# Recognizing a helix and a strand edge on bacterial acylphosphatase

A β-strand edge offers backbone groups that need precisely placed hydrogen-bond partners, whereas a helix face offers side chains that need a matching shape. This site on a bacterial acylphosphatase presented both, with a loop between them and acidic residues bordering its nonpolar surface. A 65-residue minibinder had to accommodate all of these, and its variants were ranked in turn against the current lead. All structures and binding effects were computed, not measured.

Target sequence: MERKRIHARVHGRVQRVAFREYTRREAMRLGLSGWVRNLPDGTVEVQCEGAADNVDLLLAWLSIGSPLSRVTHVEYNETLLQGKTDDPFVIWYAS

Starting binder: SISSFEKVILIALIAIALGIKEDQFLKVKIINKNTGESTDIKEYFEKKGLKTPEEMYDYAKKFLQ

Folding the sequences together gives this model.
Amino acid sequence: MERKRIHARVHGRVQRVAFREYTRREAMRLGLSGWVRNLPDGTVEVQCEGAADNVDLLLAWLSIGSPLSRVTHVEYNETLLQGKTDDPFVIWYAS
Amino acid sequence: SISSFEKVILIALIAIALGIKEDQFLKVKIINKNTGESTDIKEYFEKKGLKTPEEMYDYAKKFLQ
Repeated sequence: MERKRIHARVHGRVQRVAFREYTRREAMRLGLSGWVRNLPDGTVEVQCEGAADNVDLLLAWLSIGSPLSRVTHVEYNETLLQGKTDDPFVIWYAS
Repeated sequence: SISSFEKVILIALIAIALGIKEDQFLKVKIINKNTGESTDIKEYFEKKGLKTPEEMYDYAKKFLQ
């Protein structure tokens, strides 16, 4: 199965709406590794990797966001991977 | 792997089926920084001639098979 990594920046009303918690939950459901964190400019930054189809589903989910969020746009880039990892998806607390 | 537009269709199906955030969802832009391409979900469906959430849902159901 093809694997990939994405790095995404989520814009909108995406902080103080449990966005990171819902992102971690969705990533775990999809079996993805990575992290999510708030940035000082009010955006949310996400990196995830795993099966390419599931990474694509997480990217799609980021356009919806948590129930109270209001996503305006999502910027991302992607890289194909050849290695495997089973690391958990975490909220990256340190900034 | 699902293309960028197929991702958009899958998201729209999920959102419409769940009745969640349809107006906000249709306005979201997804920007691929590798290529500079962007996708507007509302514009994509409008180009398909789909005008209502019900029409969008019926179109998207084809991907559930």

At the start, the binder's first helix lay against target D56 and A60, while its first strand paired with the backbone of target T72, V74 and Y76. Binder K21 reached into the target loop around S66 and S69.

## 1. F25L/I30N

Binder F25 rested on target S63 and I64, and binder I30 on target Y76. Following F25L/I30N, the complex showed improved predicted binding, and the variant became the current lead.

L25 kept the same partners, while N30 exchanged the aromatic contact for a hydrogen bond to target S63. Binder Q24 gained bonds to the target backbone at S63 and I64, although binder N32 lost its bond to target Y76. Neither substitution could be credited separately.

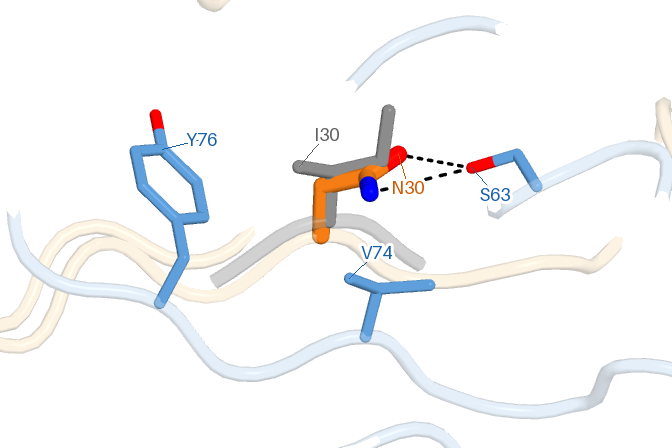
I30N beside target S63, V74 and Y76, with the old side chain gray, the new one orange and target residues blue. Each close-up shows one of several predicted models, with close polar atoms joined by dashes; the description keeps to bonds found in a majority of the models.

## 2. N30I

Binder N30 was hydrogen-bonded to target S63. Grafting N30I onto the current lead greatly tightened its modelled grip, and the substitution was carried forward.

Isoleucine again lay against target Y76, which also gained hydrogen bonds from binder N32 and the backbone of binder F5. Nonpolar contact with this ring was apparently worth more than the bond to serine. Only F25L now distinguished the lead from the start, which pointed to leucine as the source of the earlier gain.

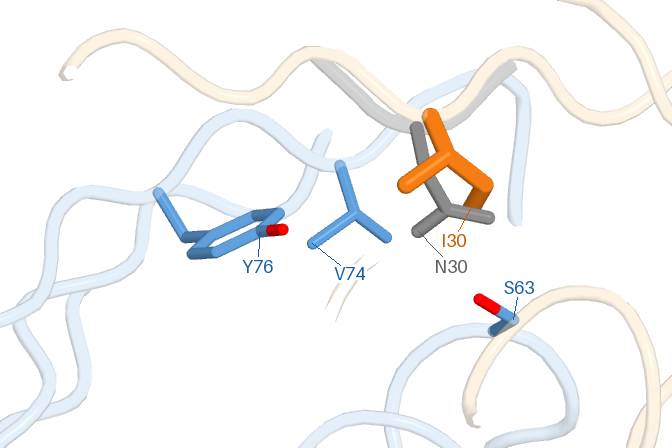
N30I with target S63, V74 and Y76.

## 3. S4Y

Binder S4, early in the first helix, formed hydrogen bonds with target K4, D56 and E78. With S4Y in the binder, predicted affinity fell sharply, and serine was retained.

The tyrosine spread across target D56, L59, A60 and Y76, but the serine's bonds disappeared, as did the backbone bond from binder F5 to target Y76. The ring was probably too large to place its hydroxyl among the charged groups.

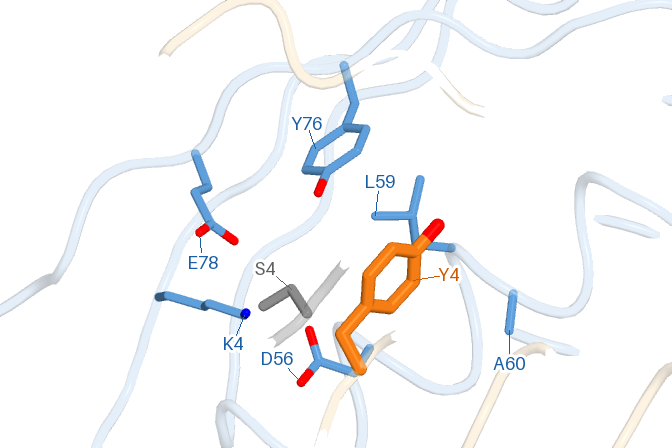
S4Y with target K4, D56, L59, A60, Y76 and E78.

## 4. F45A

Binder F45, in the third helix, had no lasting contact with the target. The F45A variant was predicted to bind far better and became the current lead.

Alanine also stayed clear of the interface. Elsewhere, binder A15 met target I64, and binder Q24 lost its bond to the target S63 backbone. These small shifts did not explain so large a gain, though altered packing within the binder might have contributed.

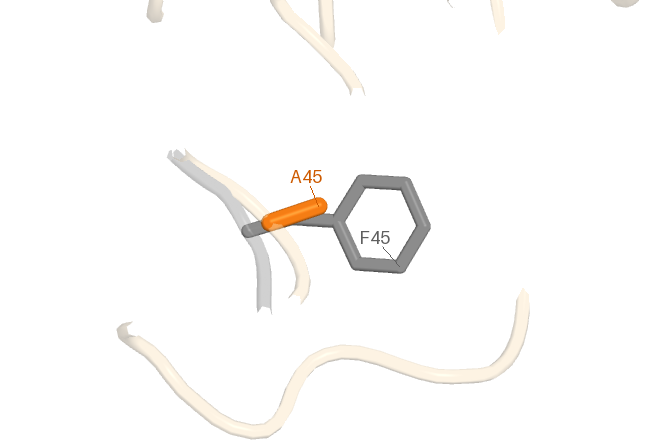
F45A, with no target residue near enough to be drawn.

## 5. F5L/K27G/I31T

Binder F5 and K27 grazed target Y76 and T72, respectively, while binder I31 lay across target H73 and E75. With F5L/K27G/I31T in place, the binder was expected to bind much as before, and the lead stood.

T31 preserved the strand pairing and hydrogen-bonded to target H73. L5 made a backbone bond to target Y76, and G27 remained peripheral. Backbone bonds can survive a change of side chain, which may explain the tolerance.

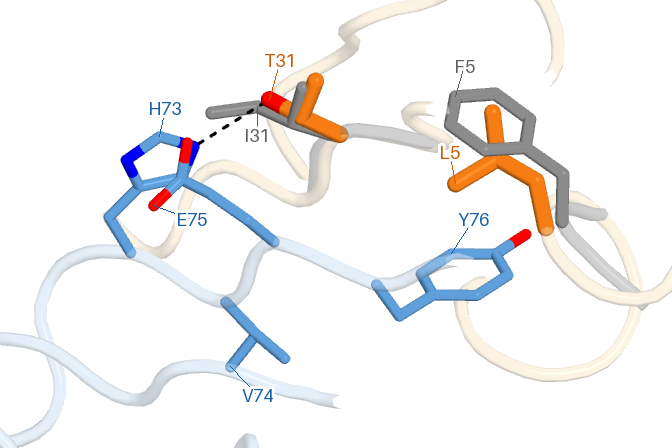
I31T and F5L with target H73, V74, E75 and Y76.

## 6. S4T/D40T/F63R

Binder S4 bonded to target K4, D56 and E78, whereas binder D40 and F63 had no regular target partners. The prediction for S4T/D40T/F63R read as a gain in affinity, and all three were carried forward.

T4 kept the bonds to target K4 and E78, lost that to D56, and added close contact with Y76 and E78. Unlike tyrosine, threonine adds nonpolar surface while holding its hydroxyl near the backbone. That was a plausible benefit, but T40 and R63, though still off the interface, could not be excluded.

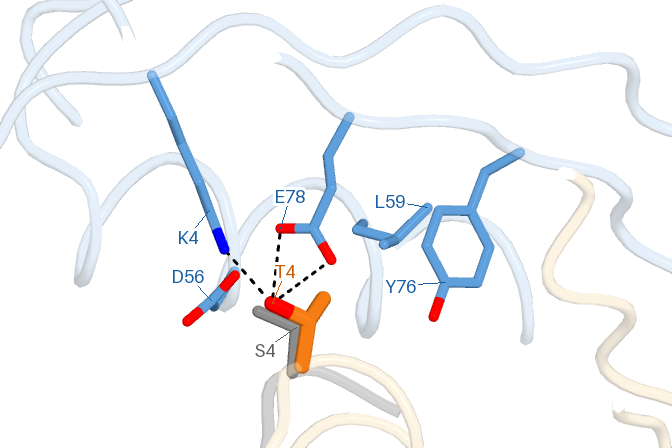
S4T with target K4, D56, L59, Y76 and E78.

## 7. V8R/I11L/A15P

Along the binder's first helix, V8 touched target L59 and A60, I11 touched A60, and A15 brushed I64. Following V8R/I11L/A15P, computed binding was impaired, and the variant was set aside.

R8 formed a salt bridge with target D56 but approached the positive charge of target K4. L11 and P15 both contacted the target helix, yet binder T4 and F5 lost interactions with target Y76. Repulsion, crowding or helix distortion by proline could each have been responsible.

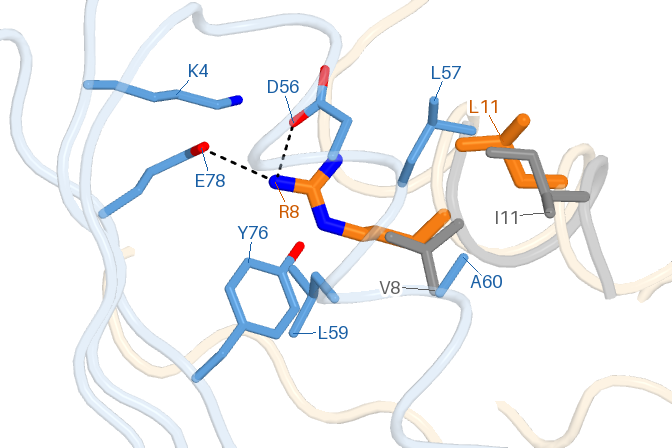
V8R and I11L with target K4, D56, L57, L59, A60 and Y76.

## 8. I30V

Binder I30 leaned on target Y76. Introducing I30V left the modelled grip essentially unchanged, so isoleucine stayed.

Valine still reached the ring despite being a carbon shorter. Set beside the asparagine result, this suggested that nonpolar character mattered more here than exact length.

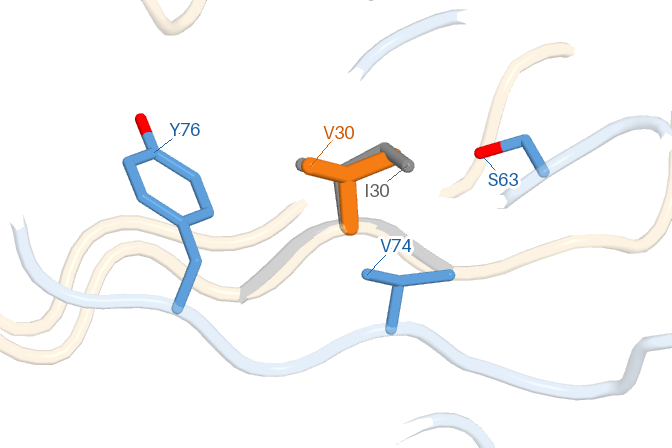
I30V with target S63, V74 and Y76.

## 9. N32D/T39V/E46K

Binder N32 touched and hydrogen-bonded to target Y76, while binder T39 and E46 made no persistent target contact. When the binder carried N32D/T39V/E46K, its predicted affinity held steady, and the lead was kept.

D32 reproduced the asparagine's interactions but brought negative charge near target E78. V39 and K46 remained outside the interface. Any repulsion seemed small or compensated.

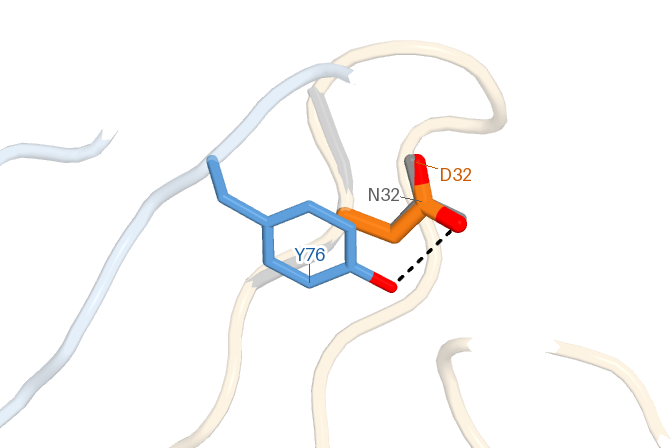
N32D with target Y76.

## 10. I31M

The side chain of binder I31 covered target H73 and E75. The I31M variant bound about as well in the model and was not adopted.

Methionine lost the contact with target H73 but kept E75 and the backbone bonds to V74 and Y76. As with threonine, the main chain appeared to do most of the work.

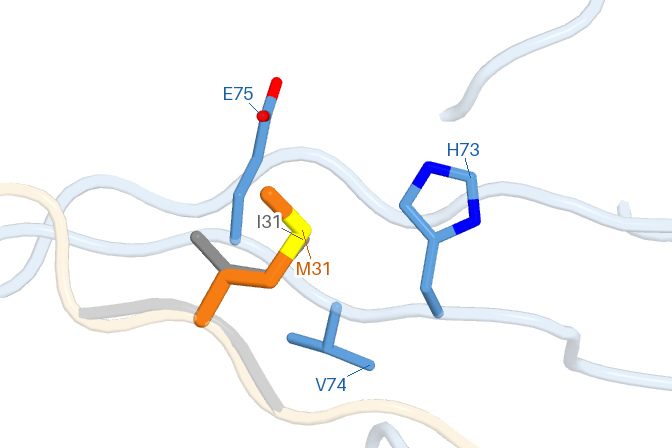
I31M with target H73, V74 and E75.

## 11. K29M/N32F/N34H

Binder K29 paired with the backbone of target T72 and V74, and binder N32 and N34 bonded to target Y76 and the E78 backbone, respectively. With K29M/N32F/N34H in place, predicted binding was much the same, leaving the lead unchanged.

M29 maintained the pairing. F32 gave up the hydrogen bond but lay along target Y76, N77 and E78, while H34 made a backbone bond with N77. Broader surface contact may have offset the lost polar interactions.

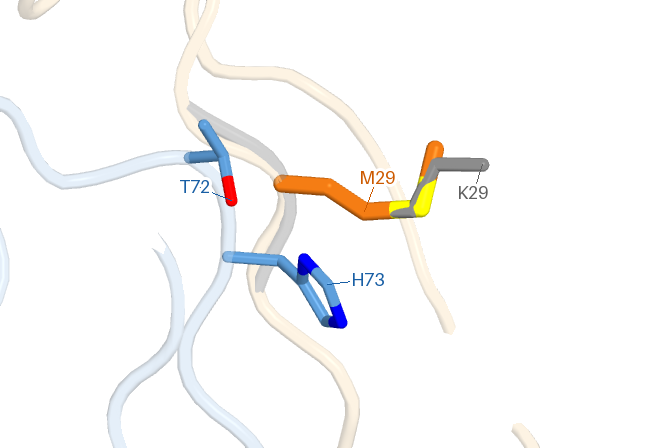
K29M with target T72 and H73.

## 12. I11D/K33L

Binder I11 sat against target A60, and binder K33 against target E75 and Y76. The prediction for I11D/K33L indicated no real difference in affinity, and neither was kept.

D11 still touched target A60, and L33 retained the lysine's contacts, including its backbone bond to target Y76. Position 11 was perhaps exposed enough for a carboxylate to stay hydrated, and the charge at position 33 appeared dispensable.

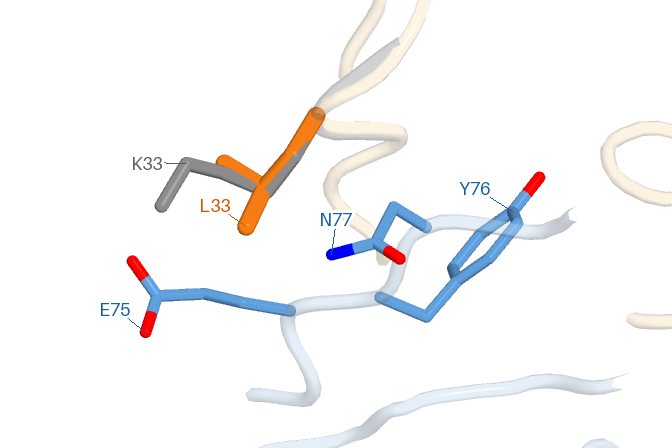
K33L with target E75, Y76 and N77.

## 13. N34K

Binder N34, in the loop after the first strand, contacted target N77 and bonded to the E78 backbone. Following N34K, the complex showed similar computed binding, and asparagine remained.

Lysine only skimmed target Y76, N77 and E78. The lost bond was probably worth little, as is common where water can replace a partner.

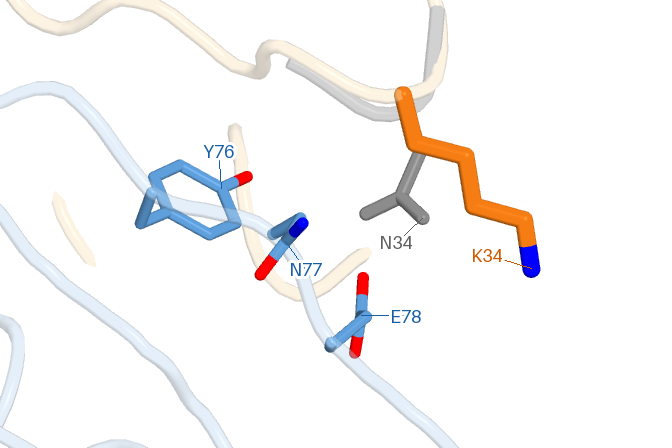
N34K with target Y76, N77 and E78.

## 14. L18K/V28L

Binder L18 had no stable target partner, and binder V28, just before the first strand, touched target V71. Grafting L18K/V28L onto the current lead left its predicted grip about the same, and the pair was dropped.

K18 stayed off the interface, while L28 extended its contacts to target S63, T72 and H73. However, binder L25 lost target S63 and binder I31 lost target H73, so the larger side chain may simply have taken over its neighbors' contacts.

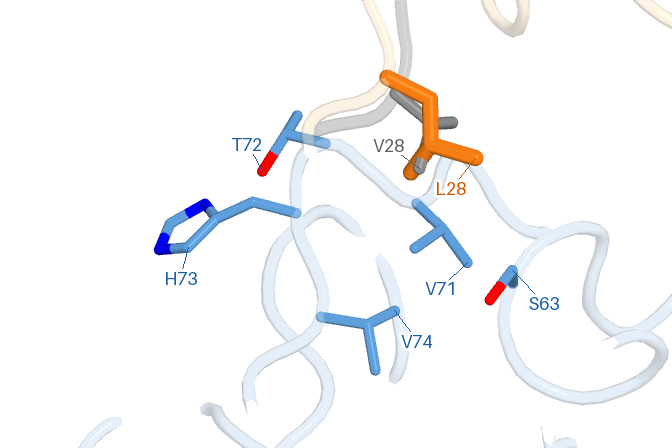
V28L with target S63, V71, T72, H73 and V74.

## 15. Q24W

Binder Q24, in the second helix, rested against target R70. When the binder carried Q24W, its computed affinity held level, and glutamine was retained.

Tryptophan met the same arginine, whose charge now also lay near binder K21. An indole can interact favorably with a guanidinium group, but no net benefit emerged here.

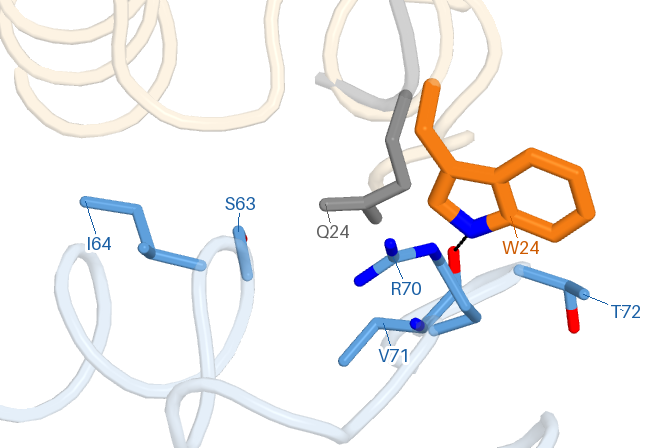
Q24W with target S63, I64, R70, V71 and T72.

## 16. A12Q

Binder A12, in the first helix, did not consistently reach the target. The A12Q variant was predicted to bind about as well as the lead and did not replace it.

Glutamine reached target A60 and hydrogen-bonded to its backbone. The cost of ordering and dehydrating a flexible amide may have cancelled the benefit.

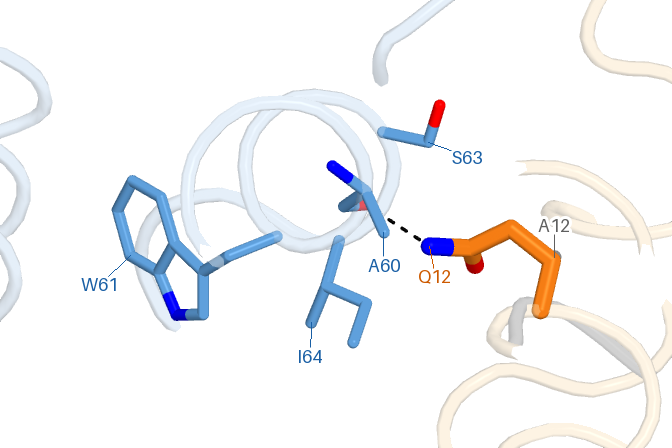
A12Q with target A60, W61, S63 and I64.

## 17. I31E

Binder I31 faced target H73 and E75 across the paired strands. With I31E in place, the binder was expected to bind comparably, and the lead stood.

Glutamate hydrogen-bonded to target H73 but sat near the like charge of E75, and binder I30 lost contact with target Y76. The backbone pairing survived, probably explaining why acidic, polar and nonpolar replacements fared alike.

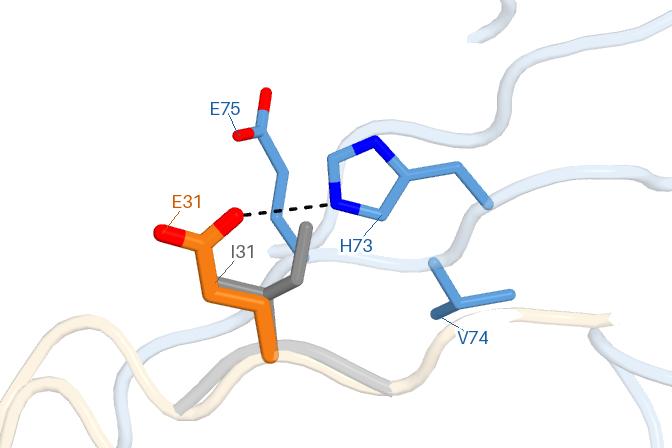
I31E with target H73, V74 and E75.

## 18. F5Y/K21H/N32H

Binder N32 and the backbone of binder F5 bonded to target Y76. Binder K21 bonded to the target backbone at I64, S66 and S69, and to the S69 hydroxyl. The prediction for F5Y/K21H/N32H pointed to a loss in affinity, and the variant was set aside.

H21 replaced the lysine's network with a bond to the target P67 backbone. Y5 kept its backbone bond, H32 shifted its hydrogen bond to target E78, and binder I30 lost contact with target Y76. K21H was the likeliest cause, since histidine lacks lysine's reach and ammonium group, but it was not tested alone.

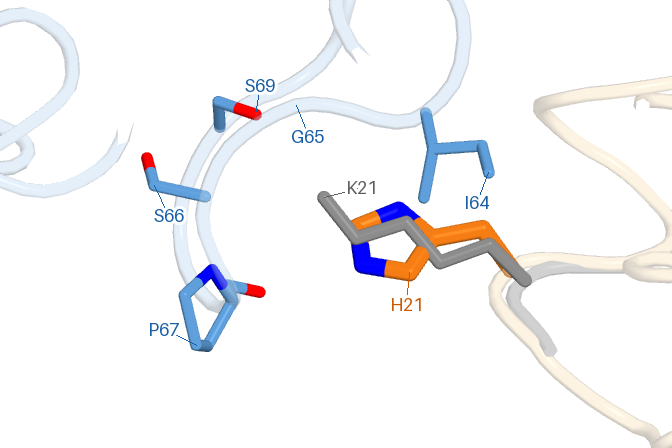
K21H with target I64, G65, S66, P67 and S69.

## 19. F5L

Binder F5 engaged target Y76 through its own backbone. Following F5L, predicted binding was essentially unchanged, and phenylalanine stayed.

Leucine preserved that bond, while binder I11 and I30 picked up contacts with target L57 and V74, respectively. The aromatic ring at position 5 therefore seemed unnecessary.

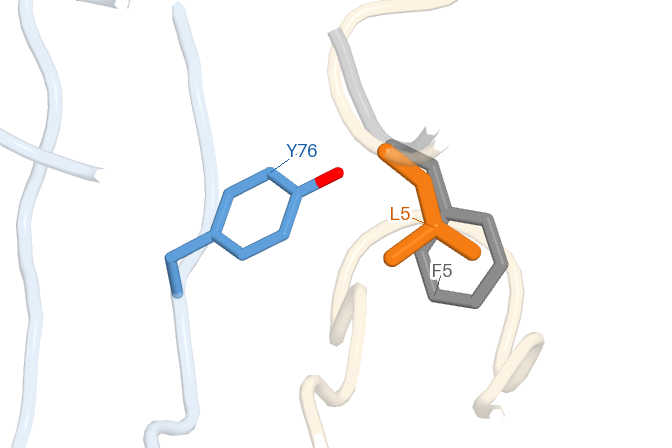
F5L with target Y76.

## The resulting design and the target's preferences

The best design was the lead established in trial 6. It carried S4T/F25L/D40T/F45A/F63R and was predicted to bind far better than the start.

Final binder: SISTFEKVILIALIAIALGIKEDQLLKVKIINKNTGESTTIKEYAEKKGLKTPEEMYDYAKKRLQ

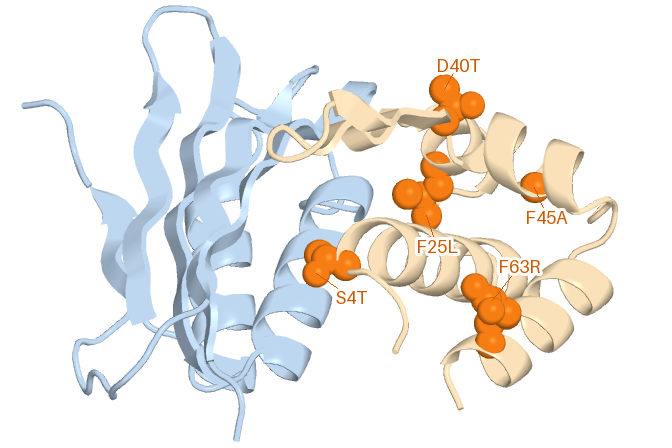
The whole final complex, with the target pale blue, the binder pale orange and side chains that differ from the start as orange spheres.

The predictions favored a binder whose backbone at positions 29, 31 and 33 paired with target T72, V74 and Y76, supported by a few well-fitted side chains. On the binder, these were isoleucine or valine at 30 against target Y76, leucine rather than phenylalanine at 25 against target S63 and I64, and a small hydroxyl-bearing residue at 4 beside target K4 and E78. Combined substitutions also suggested keeping binder K21 for the target loop and a compact nonpolar residue at binder position 8 for target L59 and A60. Alanine was strongly favored over phenylalanine at binder position 45, for reasons the contacts did not reveal.

The predictions disfavored tyrosine at binder position 4 and asparagine at 30, along with the combinations that placed arginine and proline in the first helix or removed K21. Binder positions 5, 24, 29 and 31–34 tolerated various replacements, but new contacts there brought no predicted gain.